The target, a gamma-glutamylcyclotransferase from Comamonadaceae: MPEGLQRYVFVYGTLRRSGRNDINRLEPTPQFIGMGAVRGRLYHIDWYPGLTLGSDEAVDVVGEVYAIEPALEALLDGYEGIESGLDSEYFKRDLEIDVDGRAYPCLVYEANPAFVRGKTLIGHGDWILFSSGANSIS

The starting nanobody: QVQLVESGGGLVQPGGSLRLSCAASGFTFSDYMMNWYRQVPGQGLEWVTSILTSGKTYYADSVKGRFTVSRDNPKSTVSLQMNSLKPEDTGVYYCMAIDEETILDQHWGQGTQVTVSS

Backbone model:
Amino acid sequence: MPEGLQRYVFVYGTLRRSGRNDINRLEPTPQFIGMGAVRGRLYHIDWYPGLTLGSDEAVDVVGEVYAIEPALEALLDGYEGIESGLDSEYFKRDLEIDVDGRAYPCLVYEANPAFVRGKTLIGHGDWILFSSGANSIS
Amino acid sequence: QVQLVESGGGLVQPGGSLRLSCAASGFTFSDYMMNWYRQVPGQGLEWVTSILTSGKTYYADSVKGRFTVSRDNPKSTVSLQMNSLKPEDTGVYYCMAIDEETILDQHWGQGTQVTVSS
């Protein structure tokens, strides 16, 4: 892996800029790479969202790509509740995500499909837009 | 009141070993990710290792294979076994706790000095 020492993460929910737990407030401080999107479904779980991957009812789920240090990956794994068991609320995925014409091998925390059953779909794919109260205009 | 107290630091020759301990109180220890950082002379704060509530461990490349982190939830302690110590491992070692669910508040100890020199 040519970027084996450099890790990237795609964040689409509470970790986004202006989100509840904005990743830029964490240490070691990540480096913003750019905006990206992942094809999938964005669910309103509670005060936080979940992304599921796949083509069925997929939209462009908006997110941000950051370069991160290993210490920050450990923190994010803890925050997302990554476990070795089948009951994990999120799973770690590796996806290539385009940012300004360049592909980055990103860590993505995909929601366990069992945890999004019956949750509301955010059709426009943008957690910050949804959570900022813009939906009060609808 | 949240408190983290490191111990086990000291002077050791290159190639030697030390075991650091961090005793925690004032919070539900089993809910917290535990971390070791070090302040190396002339450099900034450097992450050394982390251990999640699940027991999963992470290490900086510079210590991988030489250091082992462990936790004892009933005793509310995290430990760092440091083997094959080098002069560049010299520094003040801090333990740090973060609630994995909230991630907002970091709790830091006061540090313990490790000196590796002949």
């Amino acid at each position: 892996m040519p970027e084996g020492l450099q890790r990237y993460v795609f964040v689409y929910g509470t970790l986004r800029r202006s989100g509840r737990n904005d990743i830029n407030r964490l240490e070691p401080t990540p480096q913003f790479i750019g905006m990206g999107a992942v094809r999938g479904r964005l669910y309103h779980i509670d005060w936080y969202p979940g992304l599921t991957l796949g083509s069925d009812e997929a939209v462009d789920v908006v997110g941000e790509v950051y370069a991160i240090e290993p210490a920050l990956e450990a923190l994010l794994d803890g925050y997302e509740g990554i476990e070795s068991g089948l009951d994990s609320e999120y799973f770690k995925r590796d996806l290539e995500i385009d940012v300004d014409g360049r592909a980055y091998p990103c860590l993505v925390y995909e929601a366990n499909p069992a945890f999004v059953r019956g949750k509301t779909l955010i059709g426009h794919g943008d957690w910050i837009l949804f959570s900022s109260g813009a939906n009060s205009i609808s | 009141q949240v408190q983290l107290v490191e111990s086990g630091g000291g002077l050791v020759q290159p190639g030697g070993s030390l075991r650091l301990s961090c005793a925690a109180s004032g919070f539900t220890f089993s809910d917290y990710m535990m971390n070791w950082y070090r302040q190396v002379p002339g450099q900034g704060l450097e992450w050394v290792t982390s251990i999640l509530t699940s027991g999963k461990t992470y290490y900086a490349d510079s210590v991988k294979g030489r250091f082992t982190v462990s936790r004892d939830n009933p005793k509310s302690t995290v430990s760092l076994q440091m083997n094959s110590l080098k002069p560049e491992d010299t520094g003040v070692y801090y333990c740090m706790a973060i609630d994995e669910e909230t991630i907002l508040d970091q709790h830091w100890g006061q540090g313990t000095q490790v000196t590796v020199s002949s």

The site centred on a helical stretch of the target, P70 to Y79, flanked by loops. The binder's framework W47 rested on target P70 and A71, its CDR2 gathered around target D77, and its CDR1 and CDR3 converged on target L75. Numbering is sequential along each chain, not by an antibody scheme.

All structures and outcomes here were computed, and none was measured. Each step mutated the template, the best binder so far, and was compared with it.

## Step 1: I103V+L104E

In CDR3, I103 lay against target N21, L26, L75 and Y79, while L104 only grazed target N21 and R25. The pair appeared strongly detrimental to predicted binding, and no reliable pose emerged. Valine may have underfilled this largely hydrophobic patch, though the new charge next door could also have been responsible.

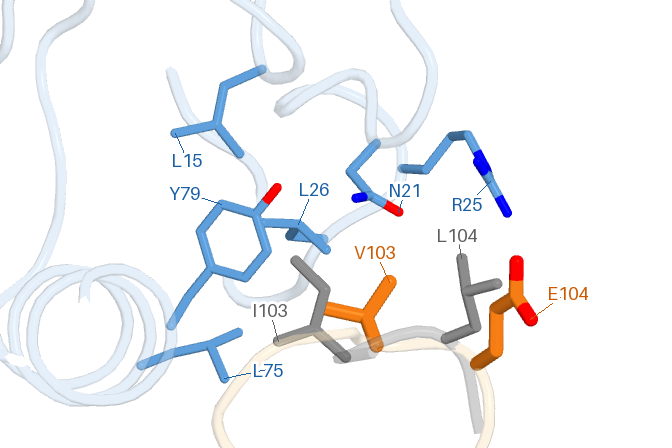
I103V+L104E near target N21, R25, L26, L75 and Y79, with old side chains gray, new ones orange and target residues blue. Each close-up shows one of several predicted models, with close polar atoms joined by dashes; the description keeps to bonds found in a majority of the models.

## Step 2: Y58F+I98E+E101W

Y58, in CDR2, covered target A74 and D77 and hydrogen-bonded to the aspartate. In CDR3, I98 touched target L75 and E101 brushed target Y79. With these mutations present, the binder's hold was predicted to loosen sharply, leaving its position uncertain. Phenylalanine lacks the hydrogen-bonding hydroxyl, and glutamate is a poor partner for leucine; either could have been costly.

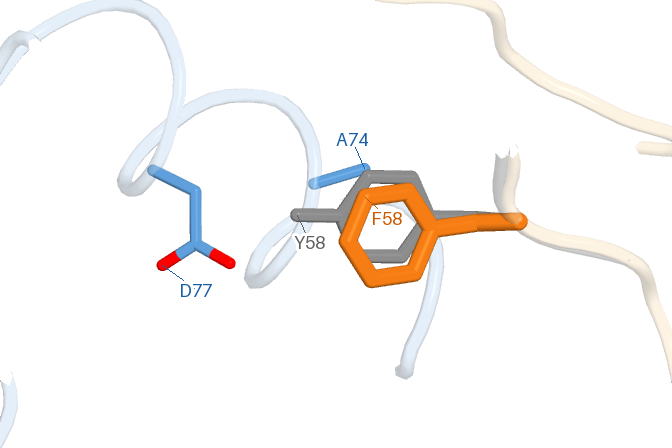
Y58F beside target A74 and D77.

## Step 3: S54W+E101K+I103L

S54, in CDR2, had no steady partner, E101 skimmed target Y79, and I103 occupied the patch around target L75. This mutant looked like an improvement in the prediction and became the template.

W54 lay along target I82, E83 and S84, hydrogen-bonding to the I82 backbone. L103 kept target L26, L75 and Y79 but gave up N21, and K101 remained peripheral. The binder's E100 also gained a main-chain hydrogen bond with target Y79. The large indole reaching a new loop was the likeliest benefit, although the mutations were not tested separately.

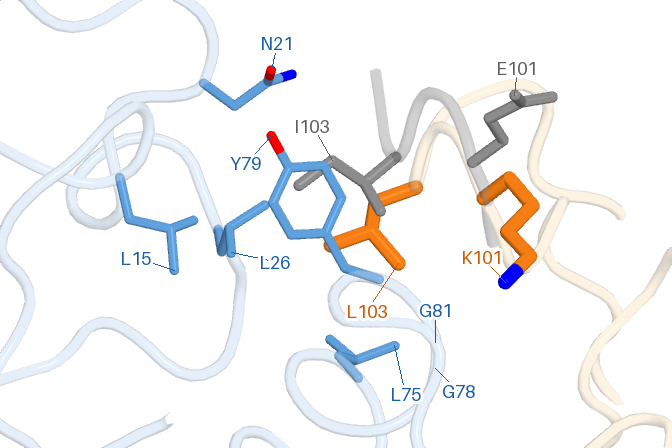
I103L and E101K among target L26, L75, G78, Y79 and G81.

## Step 4: L52D+Y58K+E100M

L52, in CDR2, sat on target D77 and G78, with Y58 on target A74 and D77. E100 touched target G78 and bonded to the Y79 backbone. In the model, this binder badly underperformed the template and could not be placed with confidence. An aspartate facing target D77 would invite repulsion, and lysine could not reproduce tyrosine's flat face.

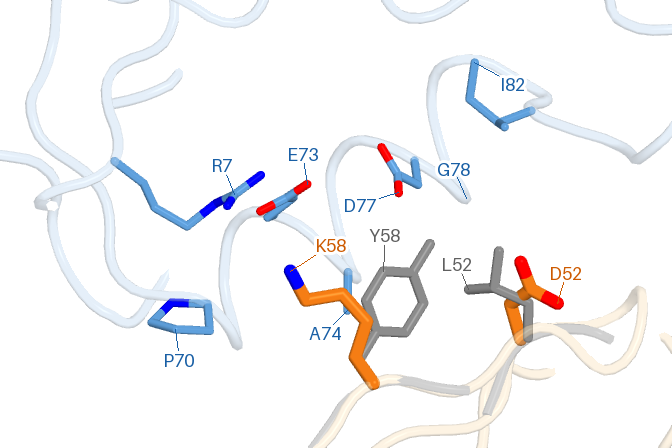
Y58K and L52D near target A74, D77 and G78.

## Step 5: L52Y+W54Y+K101E

L52 covered target D77 and G78, W54 held the target's I82–S84 loop, and K101 hovered by target G78, Y79 and G81. The combination appeared highly detrimental to modelled binding, with no convincing pose. Tyrosine may have been too bulky at 52 and a poor substitute for the indole at 54, while the restored glutamate added negative charge near an acidic site.

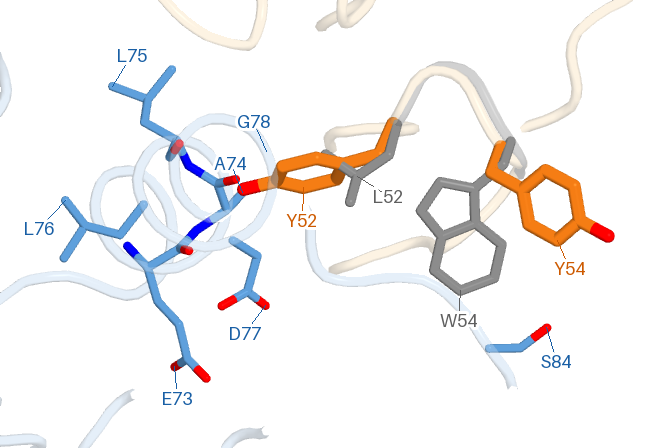
L52Y and W54Y near target D77, G78 and S84.

## Step 6: W54Y+Y58K

These mutations replaced the CDR2 rings resting on the target's I82–S84 loop and on its A74 and D77. The predicted hold loosened greatly, and no dependable complex formed. Lysine could in principle pair with target D77, but that apparently did not compensate for altering both aromatics.

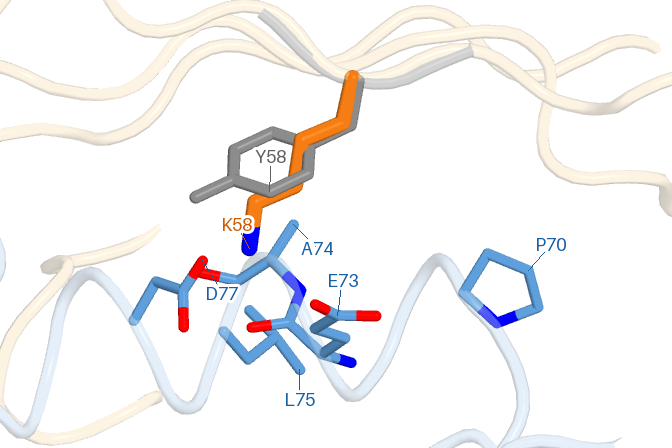
Y58K beside target E73, A74 and D77.

## Step 7: Y58R+K101E

Y58 was hydrogen-bonded to target D77, and K101 lay at the margin near target Y79. The mutant looked like a long step backward in the prediction.

The binder adopted a different pose, in which R58 bonded to the backbone of target D77 and touched target G81 and Y90, while E101 formed a salt bridge with target R20. These attractive-looking contacts presumably did not repay the loss of the original arrangement.

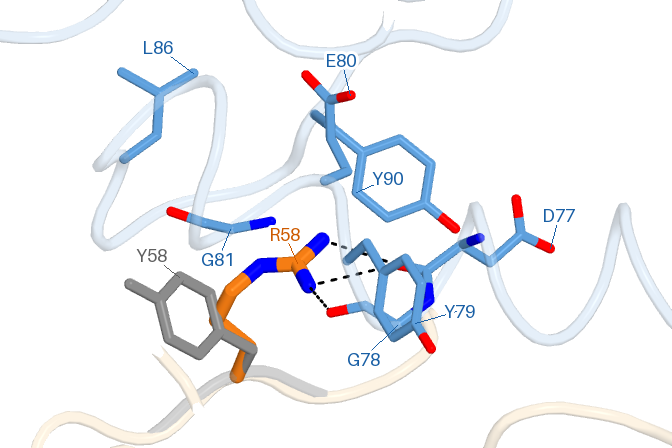
Y58R with target D77, G81 and Y90.

## Step 8: M33Y+I98V+L103I

All three residues met target L75, with M33 in CDR1 also reaching target A74, and L103 target L26 and Y79. This binder fell far short of the template in the model and had no trustworthy pose. The starting design had accommodated I103, so I would suspect the rigid ring at 33 or the shorter side chain at 98 first.

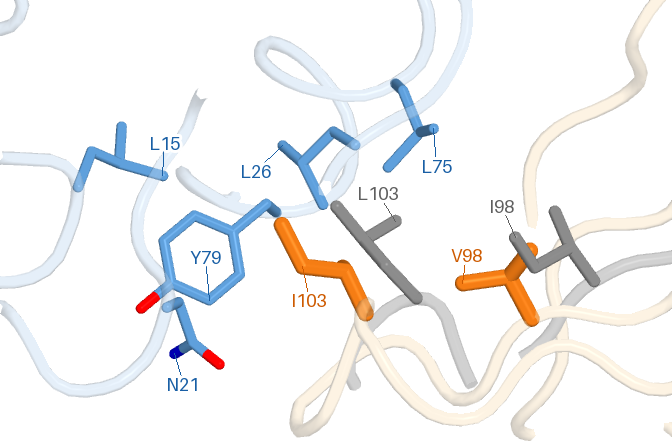
L103I and I98V near target L26, L75 and Y79.

## Step 9: M33W+W54H+Y58V

M33 and Y58 shared target A74, and W54 lay on the target loop around E83. These mutations appeared severely detrimental to predicted binding, leaving the pose unresolved. Tryptophan may have crowded the helix, while histidine and valine offered less surface than the rings they replaced.

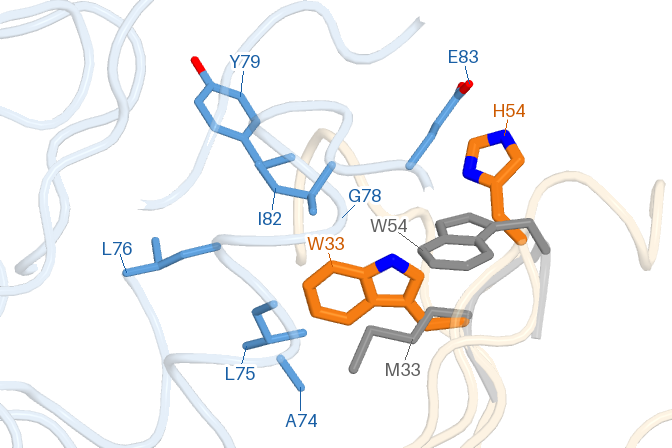
W54H and M33W near target A74, L75, I82 and E83.

## Step 10: M33I+L52S

M33 rested on target A74 and L75, and L52 on target D77 and G78. With both replaced, the hold was expected to weaken drastically, and the binder's placement was unreliable. Glycine leaves the helix backbone exposed, and serine was probably too small to cover it. Isoleucine also lacks methionine's flexible reach.

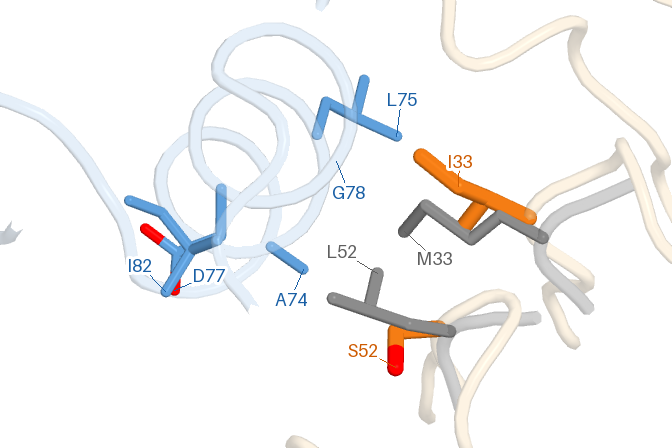
M33I and L52S near target A74, L75, D77 and G78.

## Step 11: L52N+Y58L+L103V

L52 and Y58 flanked target D77, while L103 nestled against target L26, L75 and Y79. As modelled, the mutant looked like a major setback, without a credible pose. Each substitution gave up hydrophobic surface, which may have undermined the CDR2 and CDR3 contacts together.

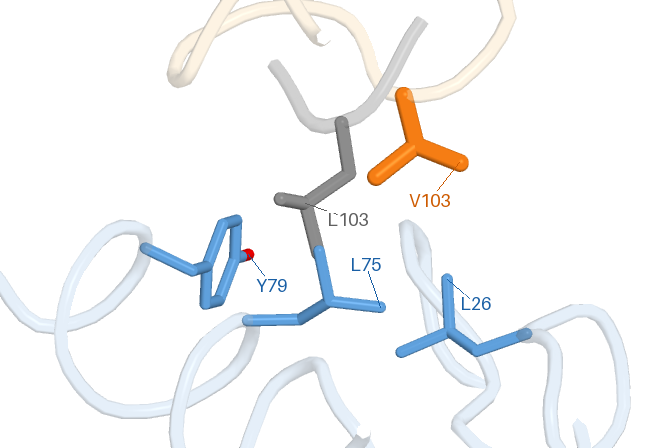
L103V beside target L26, L75 and Y79.

## Step 12: L52N+Y58L

The same mutations around target D77 were now made with L103 intact. This binder also greatly underperformed the template in the prediction, again with no settled pose. The CDR2 pair was therefore damaging enough by itself, plausibly through poorer packing and the missing tyrosine hydroxyl.

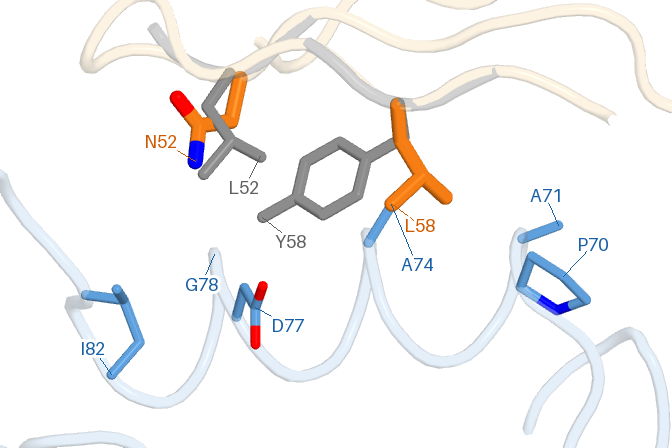
Y58L and L52N near target A74, D77 and G78.

## Step 13: L52I+L103I

These leucines contacted target D77 and G78, and target L26, L75 and Y79, respectively. Swapping them for their isomer appeared very detrimental to computed binding, and no firm pose remained. Size and hydrophobicity were unchanged, which pointed to shape: isoleucine branches closer to the backbone. The contacts did not explain so large an effect.

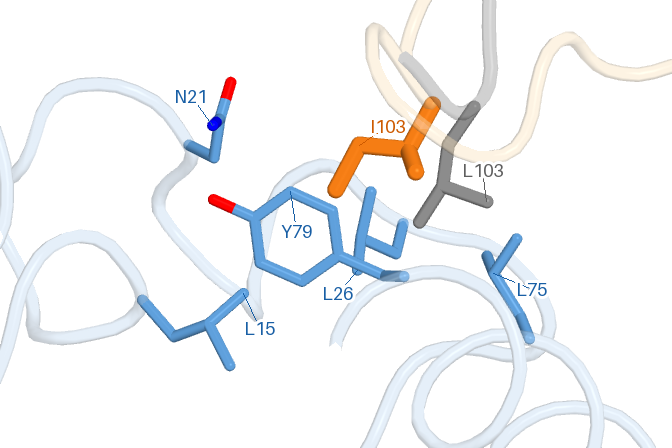
L103I among target N21, L26, L75 and Y79.

## Step 14: T53I+K56R

In CDR2, T53 had no consistent contact. K56, which formed a salt bridge with target D77 at the start, only grazed it in the template. With these mutations, the hold was predicted to tighten, and the mutant became the template.

R56 restored the salt bridge, lay against target I82 and E83, and made a backbone hydrogen bond to E83, despite the like charge of target K92 nearby. The binder's W54 and G55 also made backbone hydrogen bonds to target E83, and L52 reached it too, while W54 let go of target I82 and S84. Arginine's reach and broad guanidinium group probably helped. I53 only brushed target E83 but may have reshaped CDR2, so neither mutation could take sole credit.

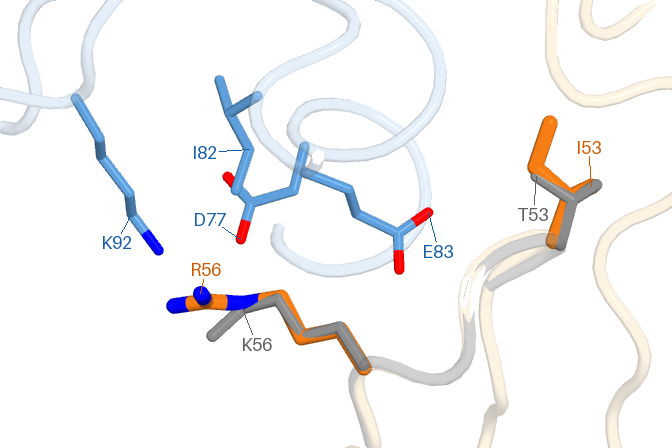
K56R and T53I with target D77, I82, E83 and K92.

## Step 15: R56N+Y58K+I98T

R56 and Y58 both engaged target D77, and I98 leaned on target L75. The mutant looked like a large step backward in the model, with no well-supported pose. Short, neutral asparagine could not keep the salt bridge, and the other mutations probably weakened packing on the helix.

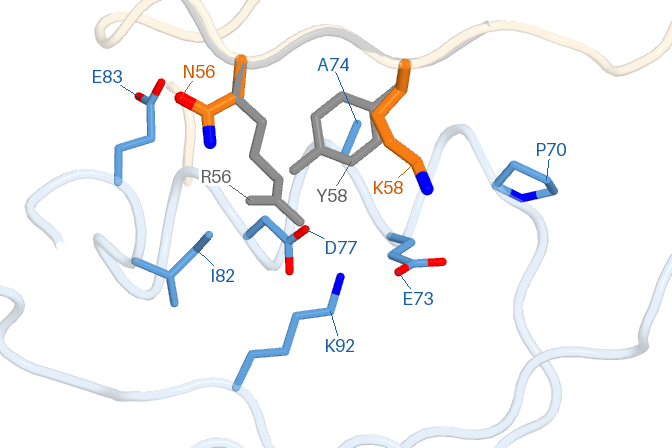
Y58K and R56N near target A74, D77, I82 and E83.

## The resulting design

The best design carried T53I+S54W+K56R+E101K+I103L, from steps 3 and 14. Its predicted binding was far better than that of the starting nanobody, though confidence in the interface was only moderate.

Its sequence: QVQLVESGGGLVQPGGSLRLSCAASGFTFSDYMMNWYRQVPGQGLEWVTSILIWGRTYYADSVKGRFTVSRDNPKSTVSLQMNSLKPEDTGVYYCMAIDEKTLLDQHWGQGTQVTVSS

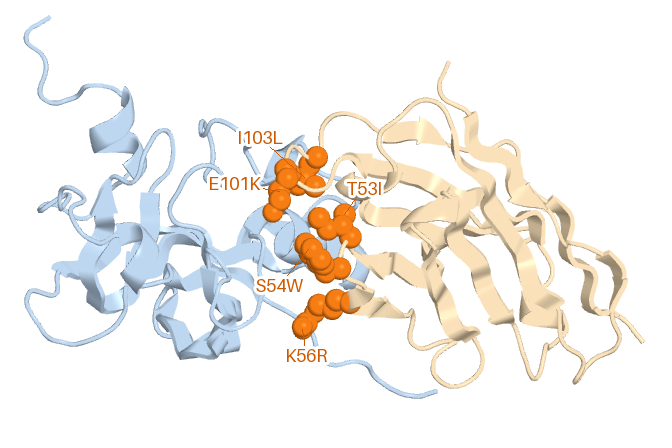
The final complex, with the target pale blue, the binder pale orange and side chains that differ from the start as orange spheres.

The predictions favored a hydrophobic cover for the target helix: binder W47 on target P70 and A71, M33 and I98 on target L75, L52 over target G78, and L103 against target L26, L75 and Y79. They favored meeting target D77 with a tyrosine at 58 and a long, positively charged arginine at 56. Beyond the helix, they favored tryptophan at 54, backbone hydrogen bonds from CDR2 to target E83, and a main-chain bond from E100 to target Y79.

Every variant that replaced M33, L52, Y58 or I98 was predicted to bind much worse, although always with other mutations present, so these preferences remain inferences. The modelled results argued against shrinking, enlarging or adding charge to those core residues, and for building contacts from loosely engaged positions at the rim.